Designing a minibinder against pyocin activator protein PrtN

The target was pyocin activator protein PrtN from Gammaproteobacteria.

Target sequence: MKMNDVEVLTVALEGDLLKLHGPIMTGDHLLKALGYASQEALRQSIVRNTVPVPVFKMEKRRGYFVLVKDVANYLAQRRYAIKAGGSYID

Starting binder sequence: MKTLKEKAEEIRRLLGEKLFEPLKKGFEEMGYSEEDAEKLAKSLSSVPIPAVFILEGMKKNSKSERIRKIANNLIRFHDEEFEELVKKLQ

The predicted pose of the binder on its target:
């Protein structure tokens, strides 16, 4: 699968996620997109610095936030790496 | 000359058009009523790129072997159509 395919997937995924969520994801959508079973699992990942995308807080807002752009890039890259076969995440 | 963004937008539209009927049929085979399967298929085909990640979740997490197989077949269809559209729009 070509490098161009990953770029197209990233931009296409970003477009649909922007349609669904706007520029920011939080709450259950964030957990499901990144594969966390709970807010506590996400919090532990933040403490351990193992979240695959930048996480931020917003003034006077509860919870954690991520940019749709970063989620799209991460998901597209991860899917493409998994589909590339012998290449392993580890 | 099409930009990466314009190419991605066209792929989203065309892929959505291609996914509706397979998604509806797949959800009916999963046990959804025709009405509910149509609603789900319309919803997912309007945001076709994230749809594949939802199907991956069903494949990974469902306790029903039948549902996992149907999800897998839909994922294969999605990925094959996506790759073909990327090539076609080069």
């Amino acid at each position: 699968m070509k490098m161009n395919d990953v770029e197209v997937l990233t931009v296409a995924l970003e477009g649909d996620l922007l349609k669904l969520h706007g520029p920011i994801m939080t709450g259950d959508h964030l957990l499901k997109a990144l594969g966390y079973a709970s807010q506590e699992a996400l919090r532990q990942s933040i403490v351990r610095n193992t979240v695959p995308v930048p996480v931020f807080k917003m003034e006077k807002r509860r919870g954690y936030f991520v940019l749709v752009k970063d989620v799209a890039n991460y998901l597209a890259q991860r899917r493409y790496a998994i589909k590339a076969g012998g290449s392993y995440i580890d | 000359m099409k930009t990466l963004k314009e190419k991605a937008e066209e792929i989203r539209r065309l892929l959505g058009e291609k996914l509706f009927e397979p998604l509806k049929k797949g959800f009916e085979e999963m046990g959804y009523s025709e009405e509910d399967a149509e609603k789900l298929a319309k919803s997912l085909s309007s945001v076709p790129i994230p749809a594949v990640f939802i199907l991956e979740g069903m494949k990974k997490n469902s306790k029903s072997e039948r549902i996992r197989k149907i999800a897998n077949n839909l994922i294969r269809f999605h990925d094959e159509e996506f790759e073909e559209l990327v090539k076609k729009l080069q």

All structures and binding effects here were computed, so experiments might show something different.

1. The mutant combining Val47 to Leu and Ile49 to Thr was predicted to lower affinity relative to the starting binder, the initial reference. Thr49 traded packing against target Asp16 for a hydrogen bond and reached Leu9. Leu47 added contact with target Lys19, but binder Ser46 lost its backbone hydrogen bond to that lysine. Either mutation could have been responsible.

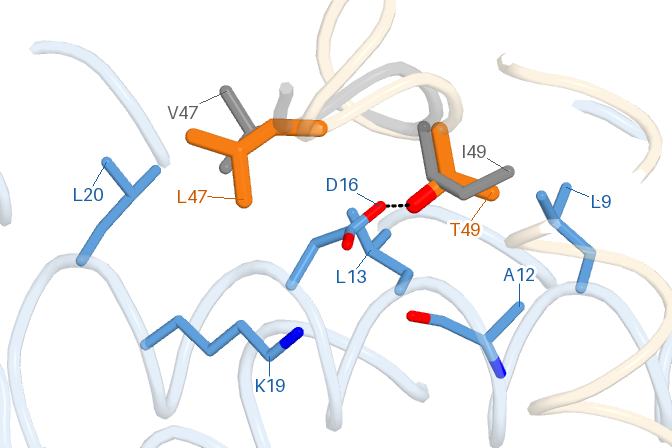
Ile49 to Thr and Val47 to Leu near target Leu13, Asp16 and Lys19, with old side chains gray, new ones orange and target residues blue. The close-ups each come from a single predicted structure, whose polar contacts are dashed; the text follows the consensus of the predictions, so the two can differ.

2. With Thr3 to Ser and Phe77 to Tyr, the modelled interaction kept about the strength of the reference. Neither position made lasting contact with the target before or after, and these conservative mutations were not retained.

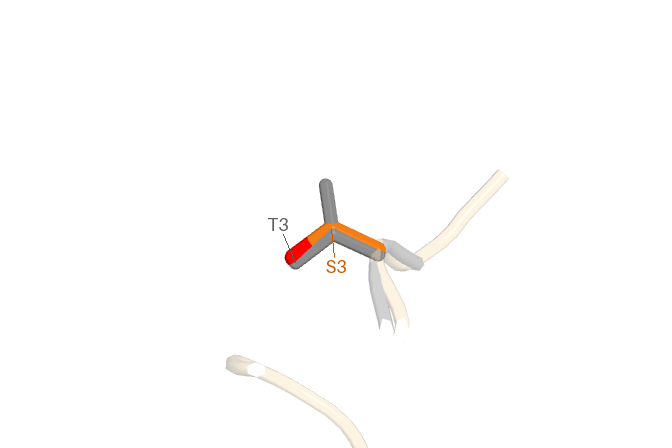
Thr3 to Ser, with no target residue close enough to draw.

3. When Ile70 to Val and His78 to Phe were made, predicted binding went up greatly. Both positions lay in helix 4 and neither engaged the target steadily, so the contacts did not explain the gain. Better packing within the binder was one possibility. This mutant became the reference.

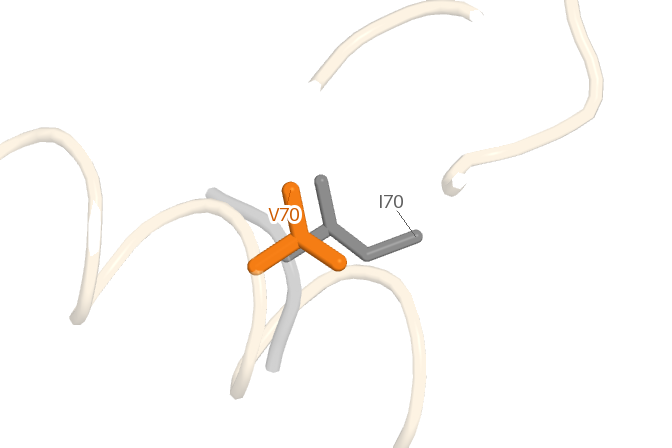
Ile70 to Val, with no target residue nearby.

4. The computed effect of Phe53 to Asp and Gln90 to Leu was strongly negative, and no reliable binding arrangement emerged. Phe53, in helix 3, had rested against target Leu13, Leu75 and Arg79, whereas the binder's terminal Gln90 had no steady partner. Burying a charge beside leucines is costly, making Asp53 the likelier cause.

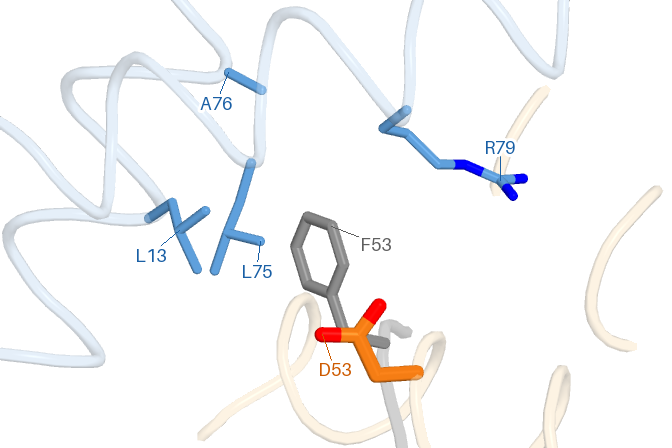
Phe53 to Asp near target Leu13, Leu75 and Arg79.

5. The form carrying Ser46 to Asp and Phe53 to Met was predicted to grip the target less tightly. Asp46, in helix 2, replaced a backbone hydrogen bond to target Lys19 with a salt bridge. Met53 still met target Leu13 and Leu75, but both it and binder Val52 lost contact with target Arg79. A flexible chain may have supported that arginine less well than a flat ring.

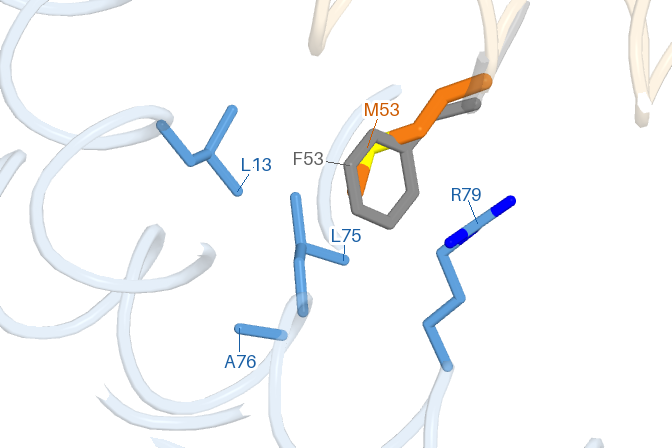
Phe53 to Met near target Leu13, Leu75 and Arg79.

6. The Ala8 to Glu and Gln90 to Val mutant was classed as affinity-lowering in the predictions. Glu8, in helix 1, stayed against target Val11 and Ala12, and Val90 reached target Val8. However, binder Leu4 lost its packing with target Val8 and Val11, suggesting that the larger, charged glutamate disturbed this nonpolar patch.

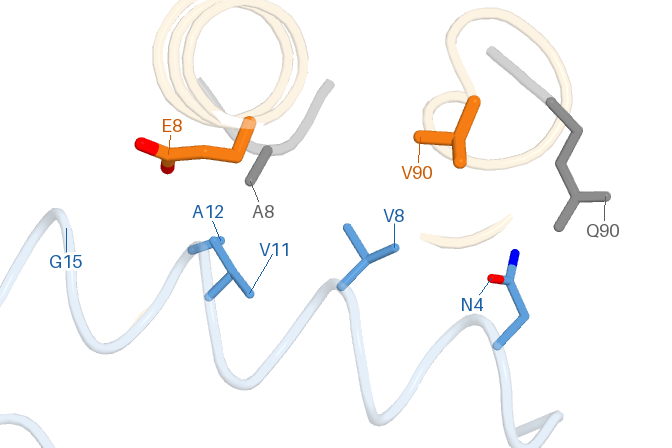
Ala8 to Glu and Gln90 to Val near target Val8, Val11 and Ala12.

7. With Arg12 to Phe and Val47 to Ile, the modelled interaction lost much of its strength, and the binder could not be placed with confidence. Arg12, in helix 1, had lain along target Ala12 and Gly15 and formed a salt bridge with Asp16. Phenylalanine could not supply that charge, which probably mattered more than the modest change at binder position 47.

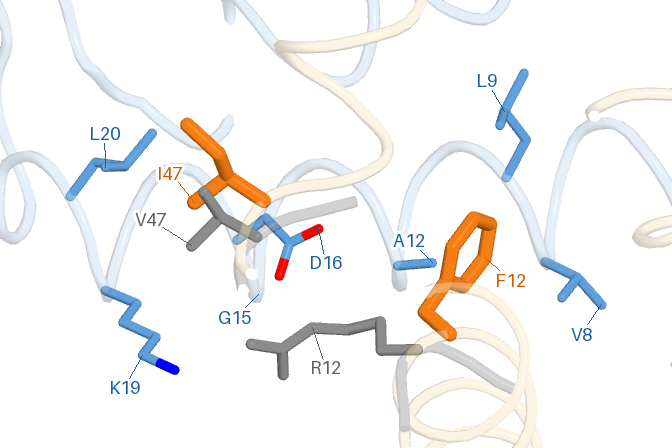
Arg12 to Phe and Val47 to Ile, laid onto the reference pose near target Ala12, Asp16 and Leu20.

8. Once Leu4 to Ile and Pro48 to Val were introduced, predicted binding fell sharply, leaving the pose uncertain. Leu4 had packed against target Glu7, Val8 and Val11, while Pro48 had only grazed target Asp16. Both replacements branch near the backbone, which may have unsettled the starts of helices 1 and 3.

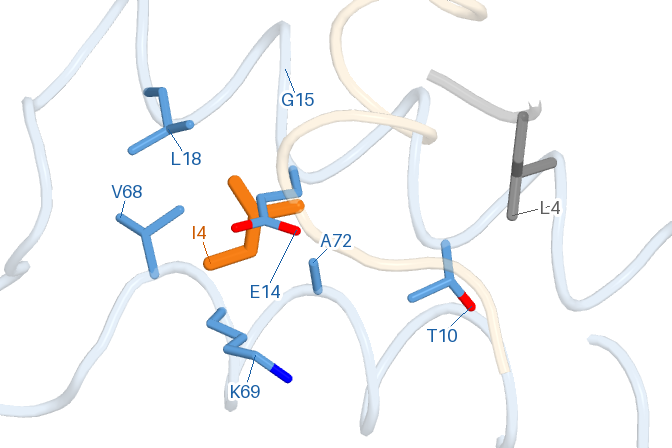
Leu4 to Ile, laid onto the reference pose, with target Thr10, Glu14 and Leu18.

9. The expected effect of Ala8 to Met and Arg12 to Tyr on binding was severely negative. No dependable pose was available to inspect. The pair added bulk where alanine had fitted against target Val11 and Ala12 and removed the charge facing target Asp16, and either change could have hurt.

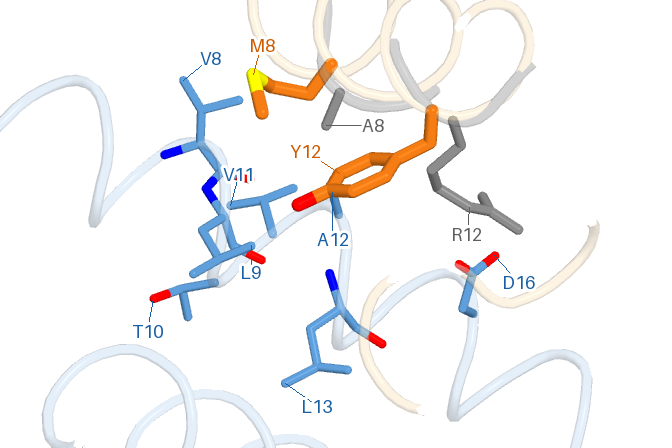
Arg12 to Tyr and Ala8 to Met, laid onto the reference pose near target Val11, Ala12 and Asp16.

10. The form with Val47 to His and Phe53 to Leu held the target less tightly in the prediction. His47 and neighboring Ser46 both lost contact with target Lys19. Leu53 kept target Leu13 and Leu75 but, like methionine, missed Arg79, again suggesting that hydrophobicity alone could not replace the ring.

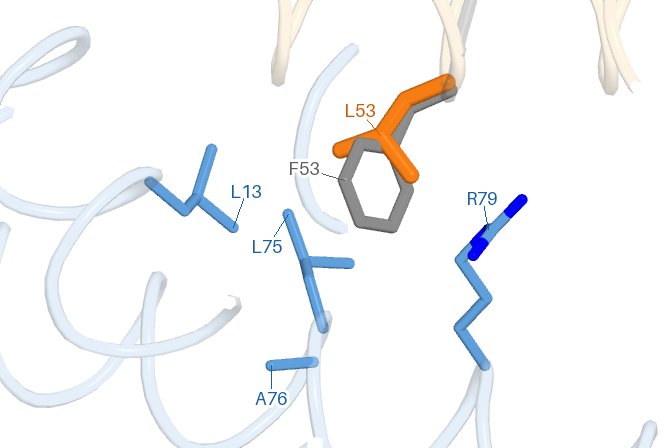
Phe53 to Leu near target Leu13, Leu75 and Arg79.

11. The Ile11 to Val and Val86 to Ser mutant was computed to lower affinity. Binder Val11 and Lys7 gained packing against target Val8, but Ser86, in helix 4, gave up that same partner for a hydrogen bond to target Asp5. An exposed hydrogen bond competes with water and may not have repaid the lost nonpolar contact.

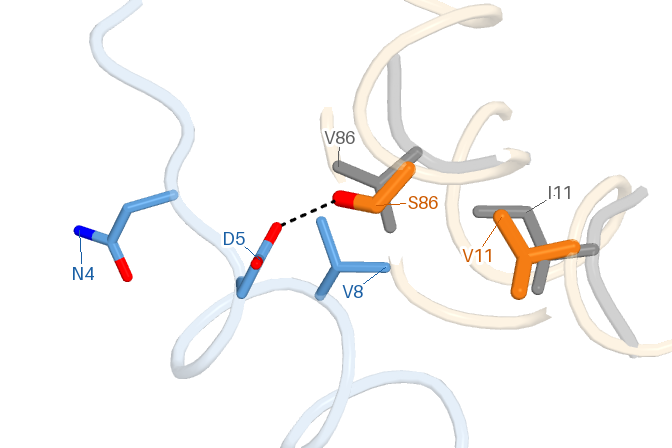
Val86 to Ser and Ile11 to Val near target Asp5 and Val8.

12. With Ala8 to Leu and Ile49 to Phe, the predicted interaction was far weaker than that of the reference, and its geometry was unreliable. Ile49, in helix 3, had nestled against target Ala12, Leu13 and Asp16. Since binder Ala8 also met target Ala12, enlarging both side chains plausibly crowded that surface.

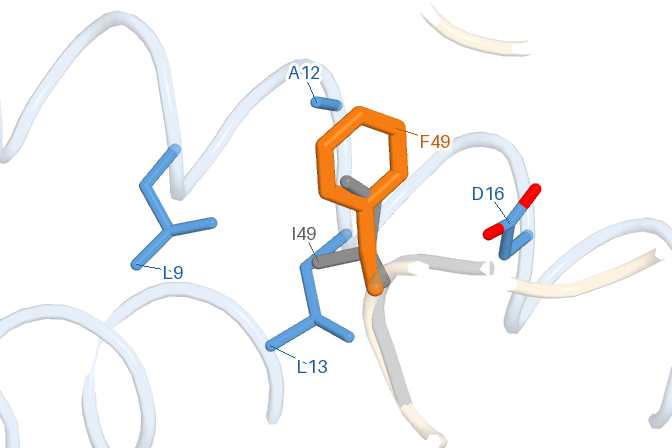
Ile49 to Phe near target Leu9, Ala12, Leu13 and Asp16.

13. When Lys5 to Arg and Phe82 to Tyr were made, modelled binding went down. Binder position 5 only brushed target Val11 in either form. Tyr82, in helix 4, kept its packing and added hydrogen bonds to the backbone of target Asp5 and Leu9, but binder Val86 lost target Val8. Accommodating the hydroxyl may have displaced nearby packing.

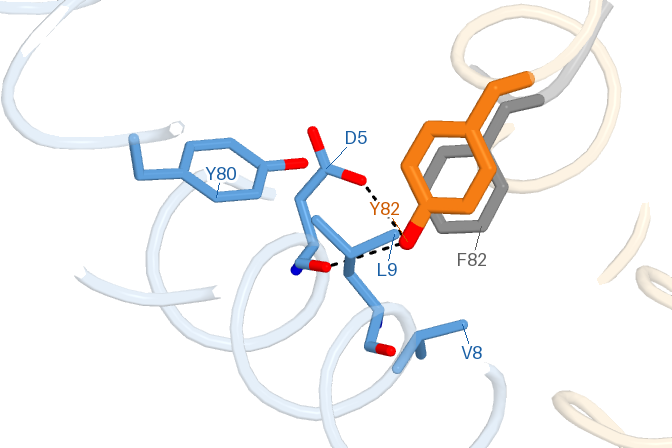
Phe82 to Tyr near target Asp5, Val8 and Leu9.

14. The predicted effect of Pro50 to Trp and Ser62 to Ala on binding was positive. In helix 3, Pro50 had touched target Leu13 and Asp16. Trp50 also reached target Leu17, Leu20 and Ala33 and made a backbone hydrogen bond to Asp16, which proline cannot donate. These gains apparently outweighed losses elsewhere, including binder Glu83's salt bridge to target Lys83. Loop residue Ala62 had no steady target contact, though its contribution was not isolated. Both mutations entered the reference.

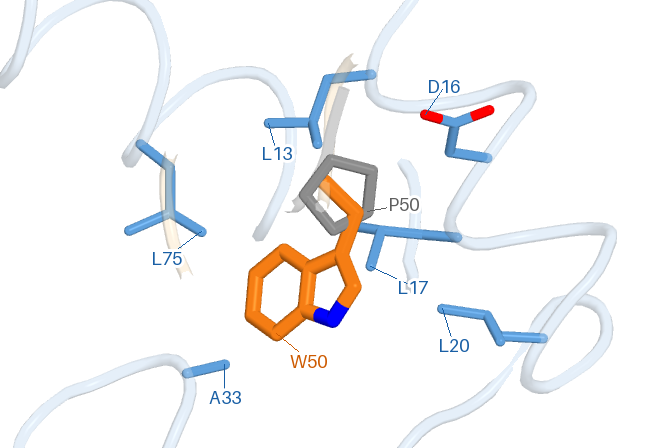
Pro50 to Trp near target Leu13, Asp16, Leu17, Leu20 and Ala33.

15. The form with Ala8 to Glu and Asn72 to Ser was expected to grip far less tightly. Glu8 again sat against target Val11 and Ala12, while binder position 72 stayed off the interface. Binder Phe82 lost target Asp5, and binder Lys60 approached the like-charged target Arg78. This repeat decline cast suspicion on glutamate at position 8, although the contacts did not clearly explain its size.

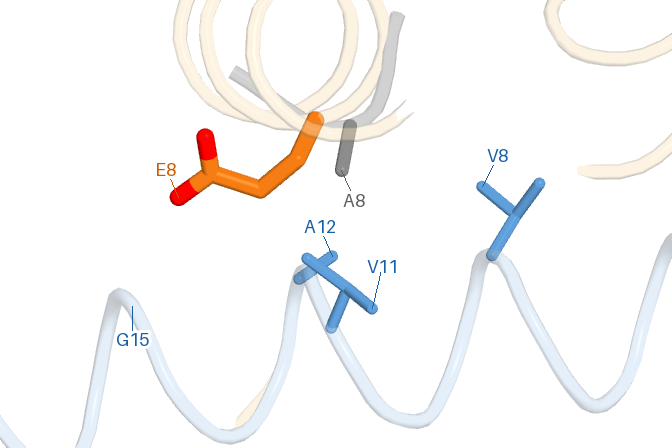
Ala8 to Glu near target Val8, Val11 and Ala12.

16. The Trp50 to Thr and Val86 to Arg mutant was predicted to reduce affinity. Thr50 added a hydrogen bond to target Asp16 but no longer reached Leu13, Leu17 or Ala33. Arg86 kept target Val8, touched Asp5 and bonded to the backbone of Met3. The new polar contacts seemingly could not replace the broad tryptophan ring.

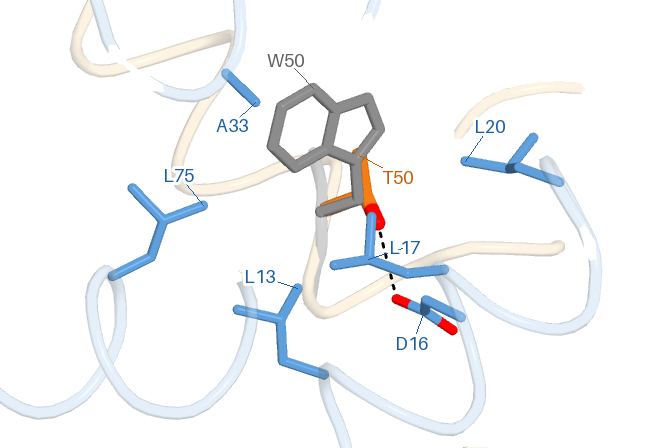
Trp50 to Thr near target Leu13, Asp16, Leu17 and Leu20.

17. With Val47 to Ser and Arg76 to Lys, the computed interaction roughly matched the reference in strength. Loop residue Ser47 still packed against target Asp16 and Leu20, suggesting that valine was dispensable, although binder Trp50 lost its packing with target Asp16. Binder position 76 had no lasting target partner. Neither mutation was kept.

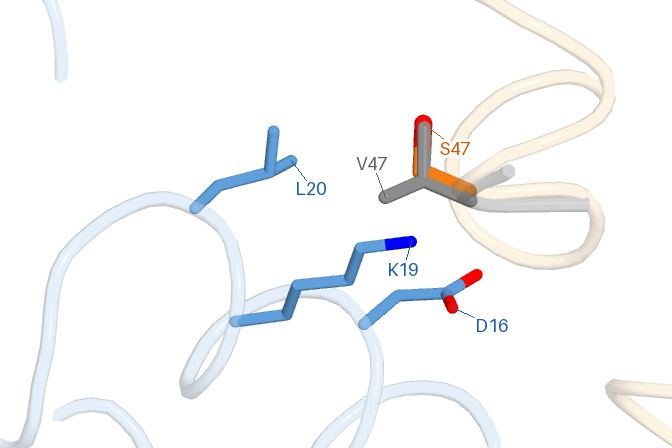
Val47 to Ser near target Asp16, Lys19 and Leu20.

The best design overall was mutant 14, carrying Pro50 to Trp, Ser62 to Ala, Ile70 to Val and His78 to Phe. It was predicted to bind far better than the start, with a confidently modelled interface.

Final binder sequence: MKTLKEKAEEIRRLLGEKLFEPLKKGFEEMGYSEEDAEKLAKSLSSVPIWAVFILEGMKKNAKSERIRKVANNLIRFFDEEFEELVKKLQ

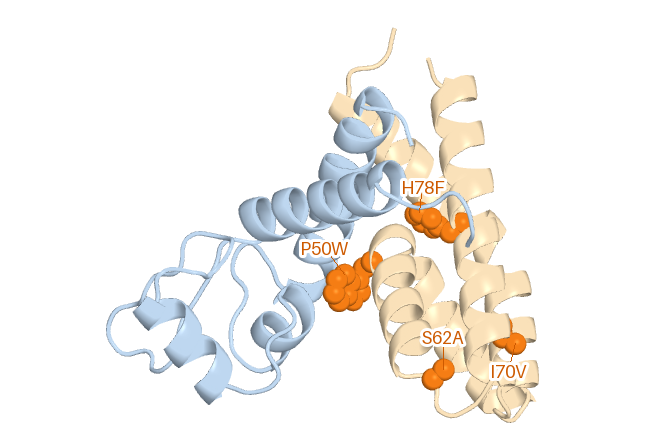
The final complex, with the target pale blue, the binder pale orange and side chains that differ from the start as orange spheres.

The predictions favored a binder that covered the target's nonpolar helical surface and paired with the charges bordering it. In helix 3, that meant tryptophan at 50 against target Leu13, Leu17, Leu20 and Ala33, phenylalanine at 53 against target Leu75 and Arg79, and isoleucine at 49. Binder Leu4, a small Ala8, Phe82 and Val86 covered the patch around target Val8 and Val11. Binder Arg12 supplied a positive charge for target Asp16, while acidic Glu56 and Asp79 paired with target Arg79, and Asp79 also with target Lys83. Away from the interface, binder Val70 and Phe78 were favored as a pair.

The predictions disfavored mutants that put bulk or charge at binder position 8, removed Arg12 or the rings at 50 and 53, or traded nonpolar packing for hydrogen bonds. Because every mutant carried two mutations, these preferences at single positions remained inferences.